Mutating a minibinder against a Leptospira TIGR04454 family lipoprotein

The starting design is a three-helix minibinder of 67 residues that lays its first helix across a largely helical surface of the target, a TIGR04454 family lipoprotein from Leptospira. All structures are predictions, and effects on binding are judged from these models rather than measured.

Target: MKKSLILALALGLFLANCKSKVYTQEECESALASTFTQIEEEAKKNPAAAPVLAGLQQGKQKMIDQCMEGKFDPNCLKNAPGIAGIMGCVKK

Starting design: QSIEDLKDPDEAFIFAIFLYRHIVRSGRKDLAERLAEIIADYIKTGDAEEFKRGLKEIFREFEAKSN

Predicted complex (target, then binder):
Amino acid sequence: MKKSLILALALGLFLANCKSKVYTQEECESALASTFTQIEEEAKKNPAAAPVLAGLQQGKQKMIDQCMEGKFDPNCLKNAPGIAGIMGCVKK
Amino acid sequence: QSIEDLKDPDEAFIFAIFLYRHIVRSGRKDLAERLAEIIADYIKTGDAEEFKRGLKEIFREFEAKSN
């Protein structure tokens, strides 16, 4: 009986699904979280930040999707020491 | 890695958001307001080339004063 073949096929389906993205949604959301929070706080104090917050809210899922495709390194973004470091996290 | 390498407008947008955060934290309110206007104009018009041009100007000004 080939029960091992059925198990291997099921594992292959899970692994194939992981191969369709470079980073997880959790990794990518984590990279944006503090920036999102800081811009939300700025918009409470300063009306000039409202369009930035609106743009971030409208574009959030698109930015996450692009990160998962590998266009940004989420761990690089989280750990970058300054703005020059952030630029190095964007893929060519 | 340079600002000129941000040819994809979506990559430029994420960089602009992080740059905005850093400018606000540095206390450079005039630069922050200018960048917020550039972002708002991009949201309204969708003009990616004007957005990238404005973003590069702000980044160079921020770098110049940070040195």

On the binder's first helix, Ile14 meets target Met63 and Phe72, Phe15 covers target Ile83, Ile86 and Met87, and Phe18 sits among target Leu32, Thr35, Leu77 and Ile86. Binder Asp10 and Arg21 add polar links, with the other helices on either side. Below, residues belong to the binder unless marked as the target's.

Mutant 1. D8E, D10L and F18D are predicted to weaken binding severely and are dropped. Originally, Asp8 and Asp10 form salt bridges with target Lys71 and Lys62, respectively. The mutant cannot be placed reliably, so its contacts are unknown. Removing Asp10's charge and putting a carboxylate in Phe18's nonpolar site are both plausible causes.

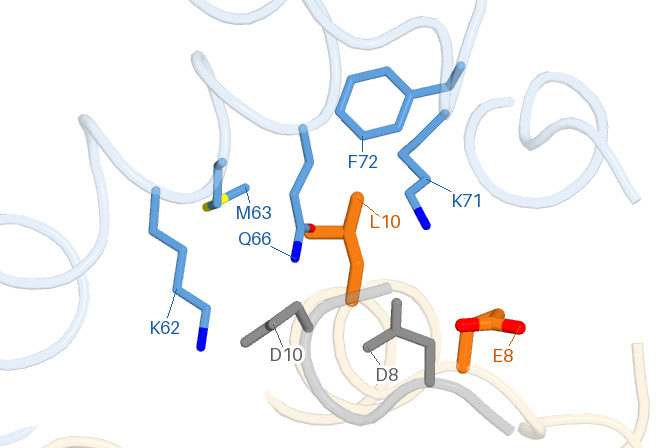
D10L and D8E near target Lys62, Gln66 and Lys71, with old side chains gray, new ones orange and target residues blue. Here and below, any dashes link polar atoms that lie close in one sampled model; the text goes by what most predictions agree on, which may be fewer bonds.

Mutant 2. Q1F, S2R, E11D and F62G leave predicted binding about the same, so the starting design stays. Phe1 rests against target Met87, and Asp11 trades target Val90 for a hydrogen bond to target Gln66 and a salt bridge with target Lys71. Gly62 gives up target Ile83, while Asp10 loses target Gln66. Gains and losses may cancel.

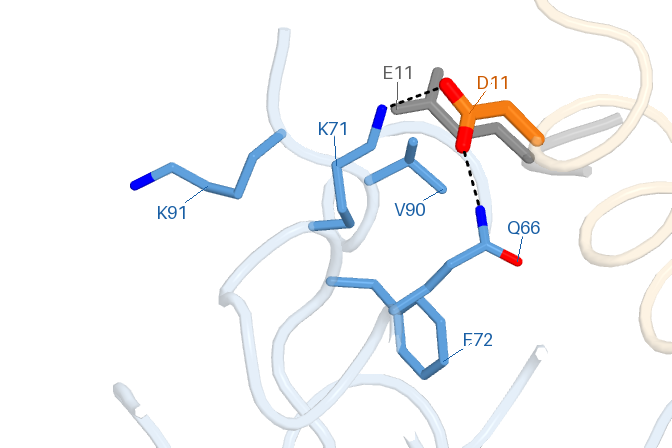
E11D beside target Gln66, Lys71 and Val90.

Mutant 3. With F18V and I43L, the model finds binding about as likely as before, and neither is kept. Val18 retains target Leu77 and Ile86 but no longer reaches target Leu32 and Thr35. Leu43 lies against target Gly55, as isoleucine does. An aromatic ring at position 18 appears dispensable in this background.

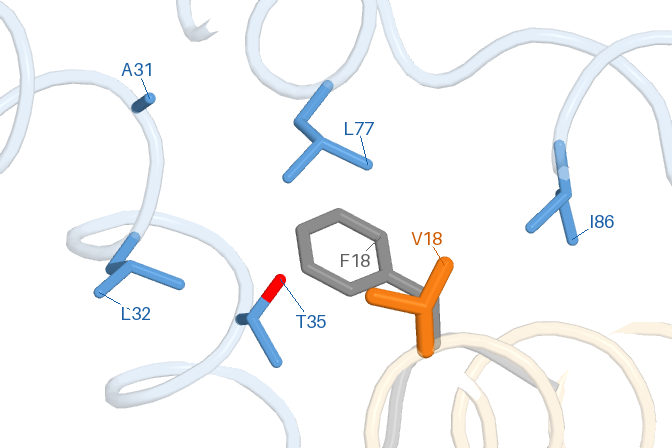
F18V among target Leu32, Thr35, Leu77 and Ile86.

Mutant 4. K29R and E33N are predicted to strengthen binding, and this becomes the best design so far. Glu33 only grazes target Ala48, whereas Asn33 hydrogen-bonds to target Asn46. Position 29 has no lasting contact before or after, and Asp10's hydrogen bond to target Gln66 disappears. The new amide pairing may help, though neither mutation is tested alone.

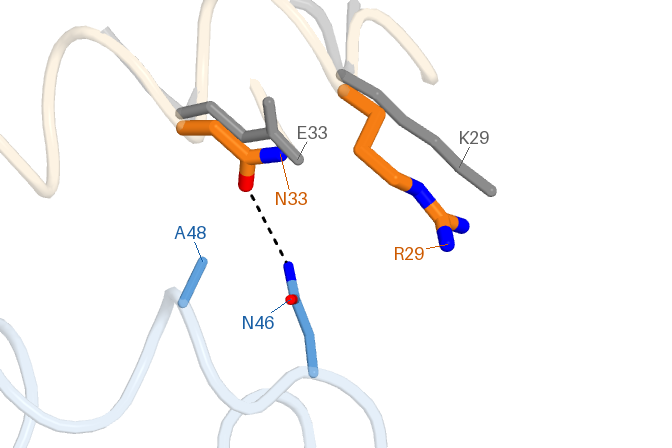
E33N and K29R with target Asn46 and Ala48.

Mutant 5. L6N, I14V, Y20F and I43Y make binding less likely, by the model, and are discarded. Asn6 loses leucine's contacts with target Met87 and Val90, and Ile3 also leaves that methionine. The other mutated positions keep their partners, with Phe20 adding target Ala49. This suggests a cost from loosening the N-terminal loop's hydrophobic grip.

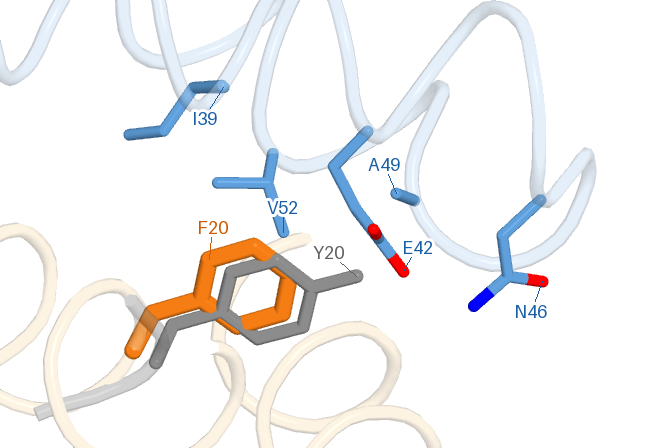
Y20F near target Ile39, Glu42, Ala49 and Val52.

Mutant 6. D5E, H22F and I43Q make little predicted difference and are not kept. Phe22 adds target Ile86 to histidine's contacts with target Gly82 and Ile83, and Asp10 regains its hydrogen bond. Possibly offsetting this, position 5 loses a backbone hydrogen bond with target Lys91, and Gln43 merely skims target Gly55.

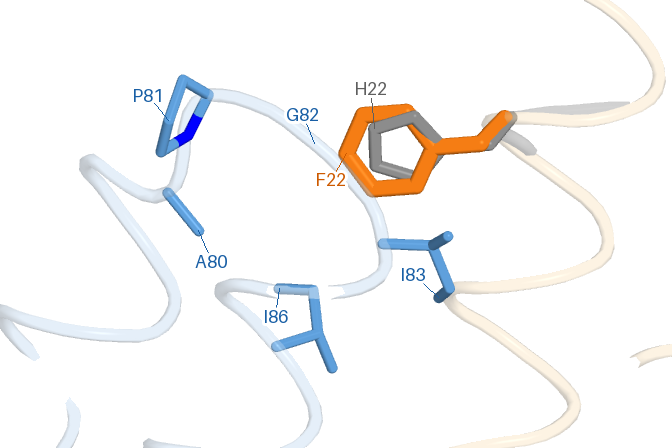
H22F beside target Gly82, Ile83 and Ile86.

Mutant 7. Combining E11M, R21K and I43M strengthens predicted binding, and all three carry forward. Where Glu11 meets only target Val90, Met11 also reaches target Gln66 and Phe72. A flexible, uncharged chain plausibly suits this largely nonpolar patch. Lys21 preserves arginine's hydrogen bond to target Thr35, and Met43 adds target Ala54. Nearby, Phe15 gains target Val90 and Asp10 bonds to target Gln66 again.

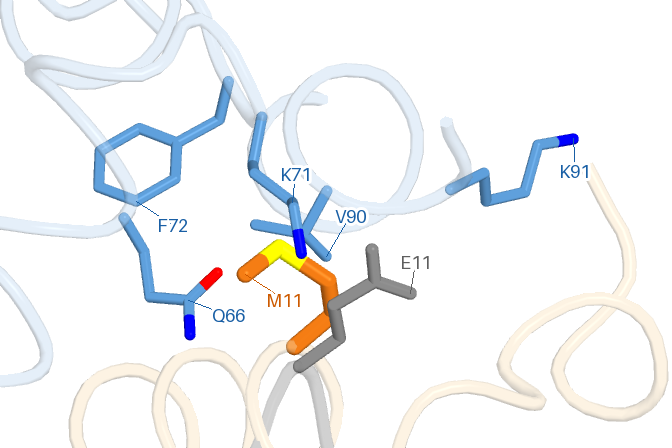
E11M among target Gln66, Phe72 and Val90.

Mutant 8. I17G and R29G are predicted to weaken binding and are set aside. Gly17 nearly loses isoleucine's contact with target Leu56, and Gly29 removes the salt bridge that Arg29 makes with target Glu42 in the best design so far. Glycine may also destabilize both helices.

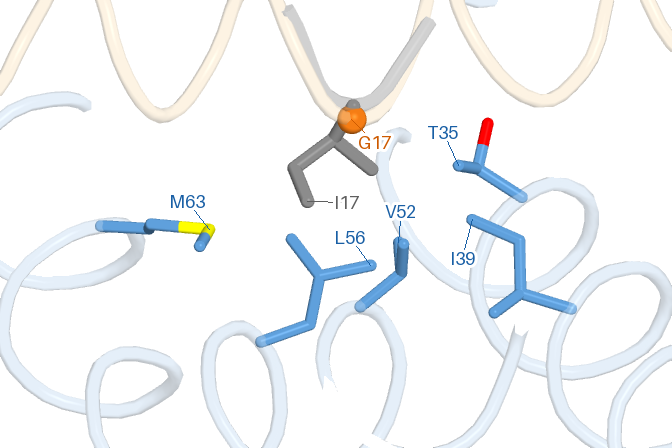
I17G facing target Thr35, Ile39 and Leu56.

Mutant 9. After K21R, H22E, R25E and S66Q, modelled binding is essentially unchanged, and mutant 7 stays. Arg21 makes the same contacts as lysine, while Glu22 keeps target Ile83 but loses target Gly82. Positions 25 and 66 hardly engage the target in either form, which may explain the tolerance.

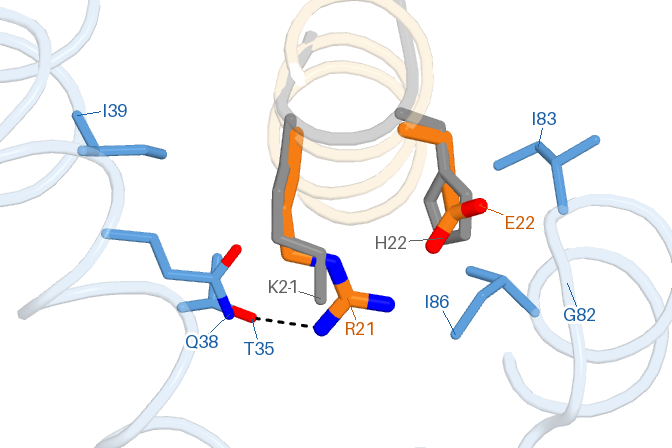
K21R and H22E near target Thr35, Gln38 and Ile83.

Mutant 10. D5Y, F15E, V24K and I39F leave the design far less likely to bind, by the model, and are rejected. No dependable arrangement of the complex emerges. F15E is a reasonable suspect, since it substitutes a charge for a ring surrounded by target Ile83, Ile86, Met87 and Val90. Replacing Val24 beside target Glu42 or enlarging Ile39 against target Val52 could also contribute.

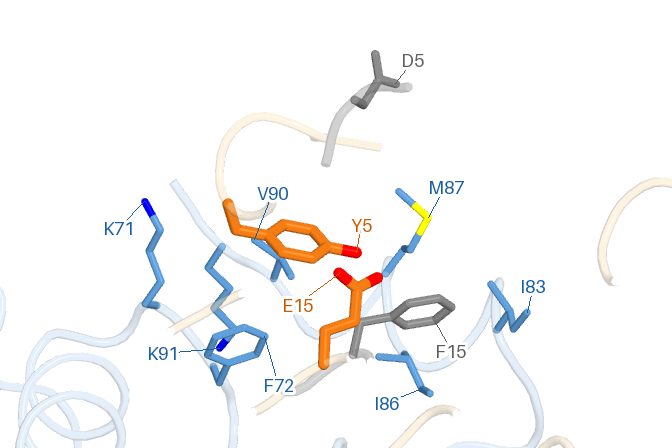
F15E and D5Y with target Ile83, Ile86, Met87, Val90 and Lys91.

Mutant 11. For I17L and F59Y, the model predicts stronger binding, and both are kept. Leu17 retains isoleucine's contact with target Leu56 and adds target Ile39 and Met63. Tyr59 meets target Ile83 and Met87 just as phenylalanine does. Leucine's branching may fit this hydrophobic surface better, although its effect is not isolated.

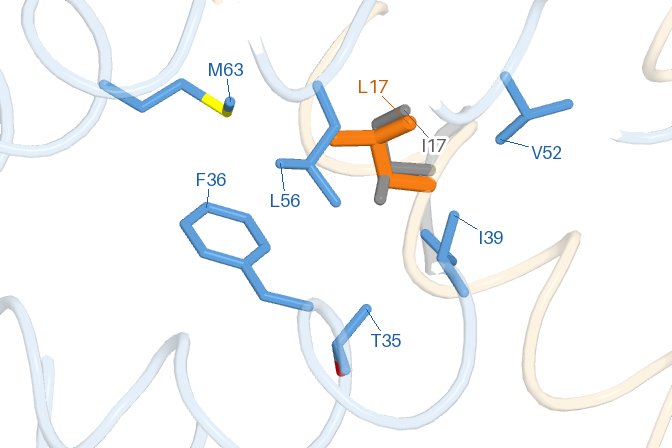
I17L among target Ile39, Leu56 and Met63.

Mutant 12. H22E, R28F, A40G and E50R raise the modelled likelihood of binding, giving a new best design so far. The contacts do not explain why. Glu22 loses target Gly82, Gly40 has less contact with target Pro51, and Met43 leaves target Ala54. Positions 28 and 50 make no persistent target contact before or after.

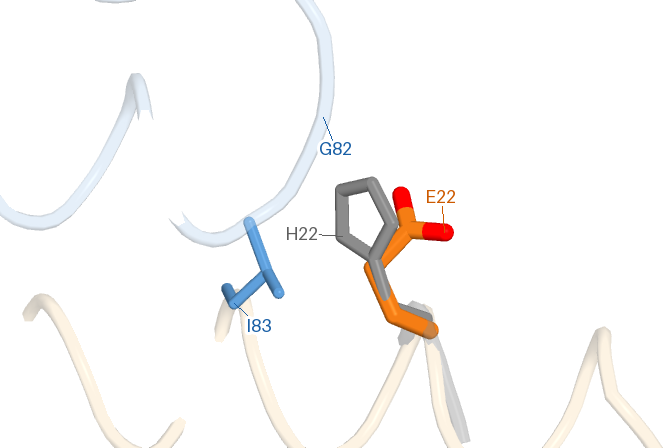
H22E beside target Gly82 and Ile83.

Mutant 13. V24A and M43K weaken predicted binding and are dropped. Ala24 scarcely reaches valine's partner, target Glu42, and Lys43 only brushes target Gly55 and Gln58, where methionine sits closely. Tyr20 gains contacts, but Lys21's hydrogen bond to target Thr35 goes. Because glutamine's loose fit at 43 is tolerated in mutant 6, the new charge or the smaller residue at 24 may matter more.

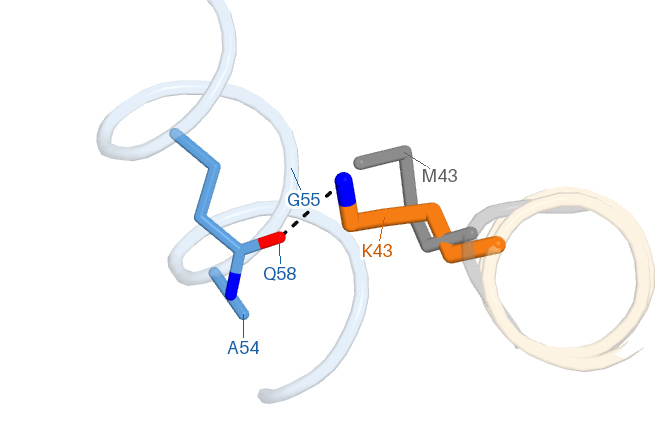
M43K near target Ala54, Gly55 and Gln58.

Mutant 14. With F15M, F18L, Y20W and V24N, predicted binding falls sharply, and none is retained. Met15 gains target Phe72 but loses target Ile83, Ile86 and Val90, while Leu18 keeps only target Ile86. Ile3 and Leu6 lose their contacts too. Trp20 spreads over more of the target and Asn24 hydrogen-bonds to target Glu42, apparently too little to offset the thinner central packing.

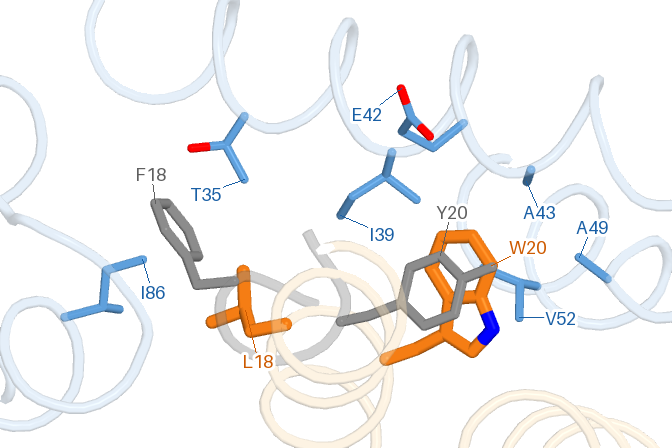
Y20W and F18L with target Ile39, Glu42, Val52 and Ile86.

Mutant 15. F18M and K21Q make the design less likely to bind, by the model, and are not adopted. Met18 loses target Leu32 and Thr35, while Gln21 hydrogen-bonds to target Ser34, Thr35 and Gln38. Val18 sheds the same contacts without a net penalty in mutant 3, so the cause may instead be Phe15 slipping off target Ile86 and Val90, or the lost charge at 21.

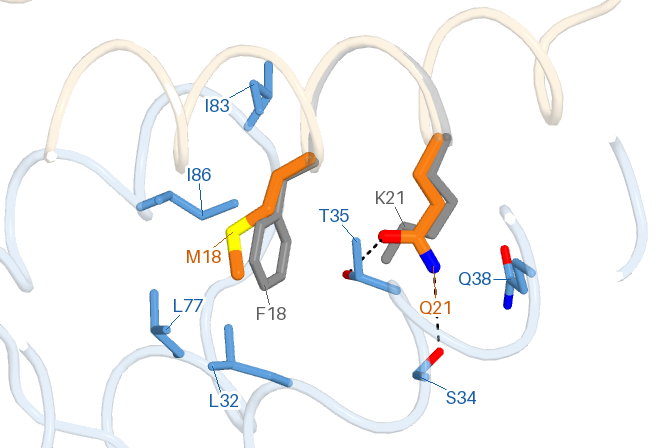
F18M and K21Q near target Ser34, Thr35, Gln38, Leu77 and Ile86.

Mutant 16. S2F, F13I, I14N and E22L are predicted to weaken binding greatly and are discarded. Ile13 loses target Met63 and most of its contact with target Gly55. Asn14 hydrogen-bonds to target Gln66 but leaves target Phe72, and Asp10's bond to that glutamine disappears. Ile3 and Leu6 also disengage. Leu22 adds target Gly82 and Ile86, but the lost hydrophobic cover probably outweighs this.

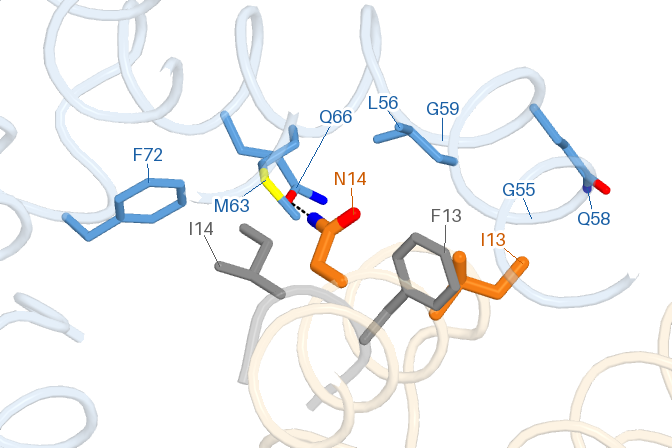
I14N and F13I beside target Gly55, Met63, Gln66 and Phe72.

The best design overall is mutant 12, carrying E11M, I17L, R21K, H22E, R28F, K29R, E33N, A40G, I43M, E50R and F59Y. Its interface is modelled with confidence, and it is predicted to be far more likely to bind than the start.

Final design: QSIEDLKDPDMAFIFALFLYKEIVRSGFRDLANRLAEIIGDYMKTGDAERFKRGLKEIYREFEAKSN

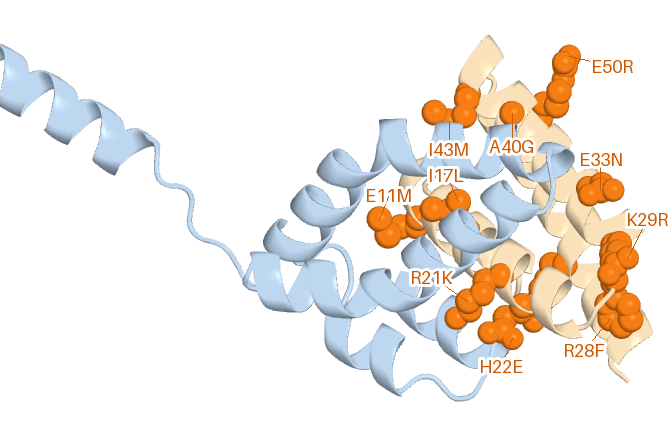
The final complex, with the target pale blue, the binder pale orange and side chains that differ from the start as orange spheres.

For this target, the predictions favor a first helix with a continuous hydrophobic face. Met11, Phe13, Ile14 and Leu17 cover the region around target Met63 and Phe72, while Phe15 and Phe18 span target Leu32, Leu77, Ile83, Ile86, Met87 and Val90. Valine is also tolerated at 18 in an early background. Ile3, Leu6, Val24, Met43 and an aromatic residue at 59 supply the surrounding packing. The favored polar partners are Asp10 for target Lys62 and Gln66, lysine or arginine at 21 for target Thr35, and possibly Asn33. Position 22 accepts varied chemistry.

The predictions disfavor designs with acidic residues at 15 or 18, asparagine at 6 or 14, glycine at 17 or lysine at 43, although each comes with other mutations. Extra hydrogen bonds are not expected to make up for lost hydrophobic packing at the center.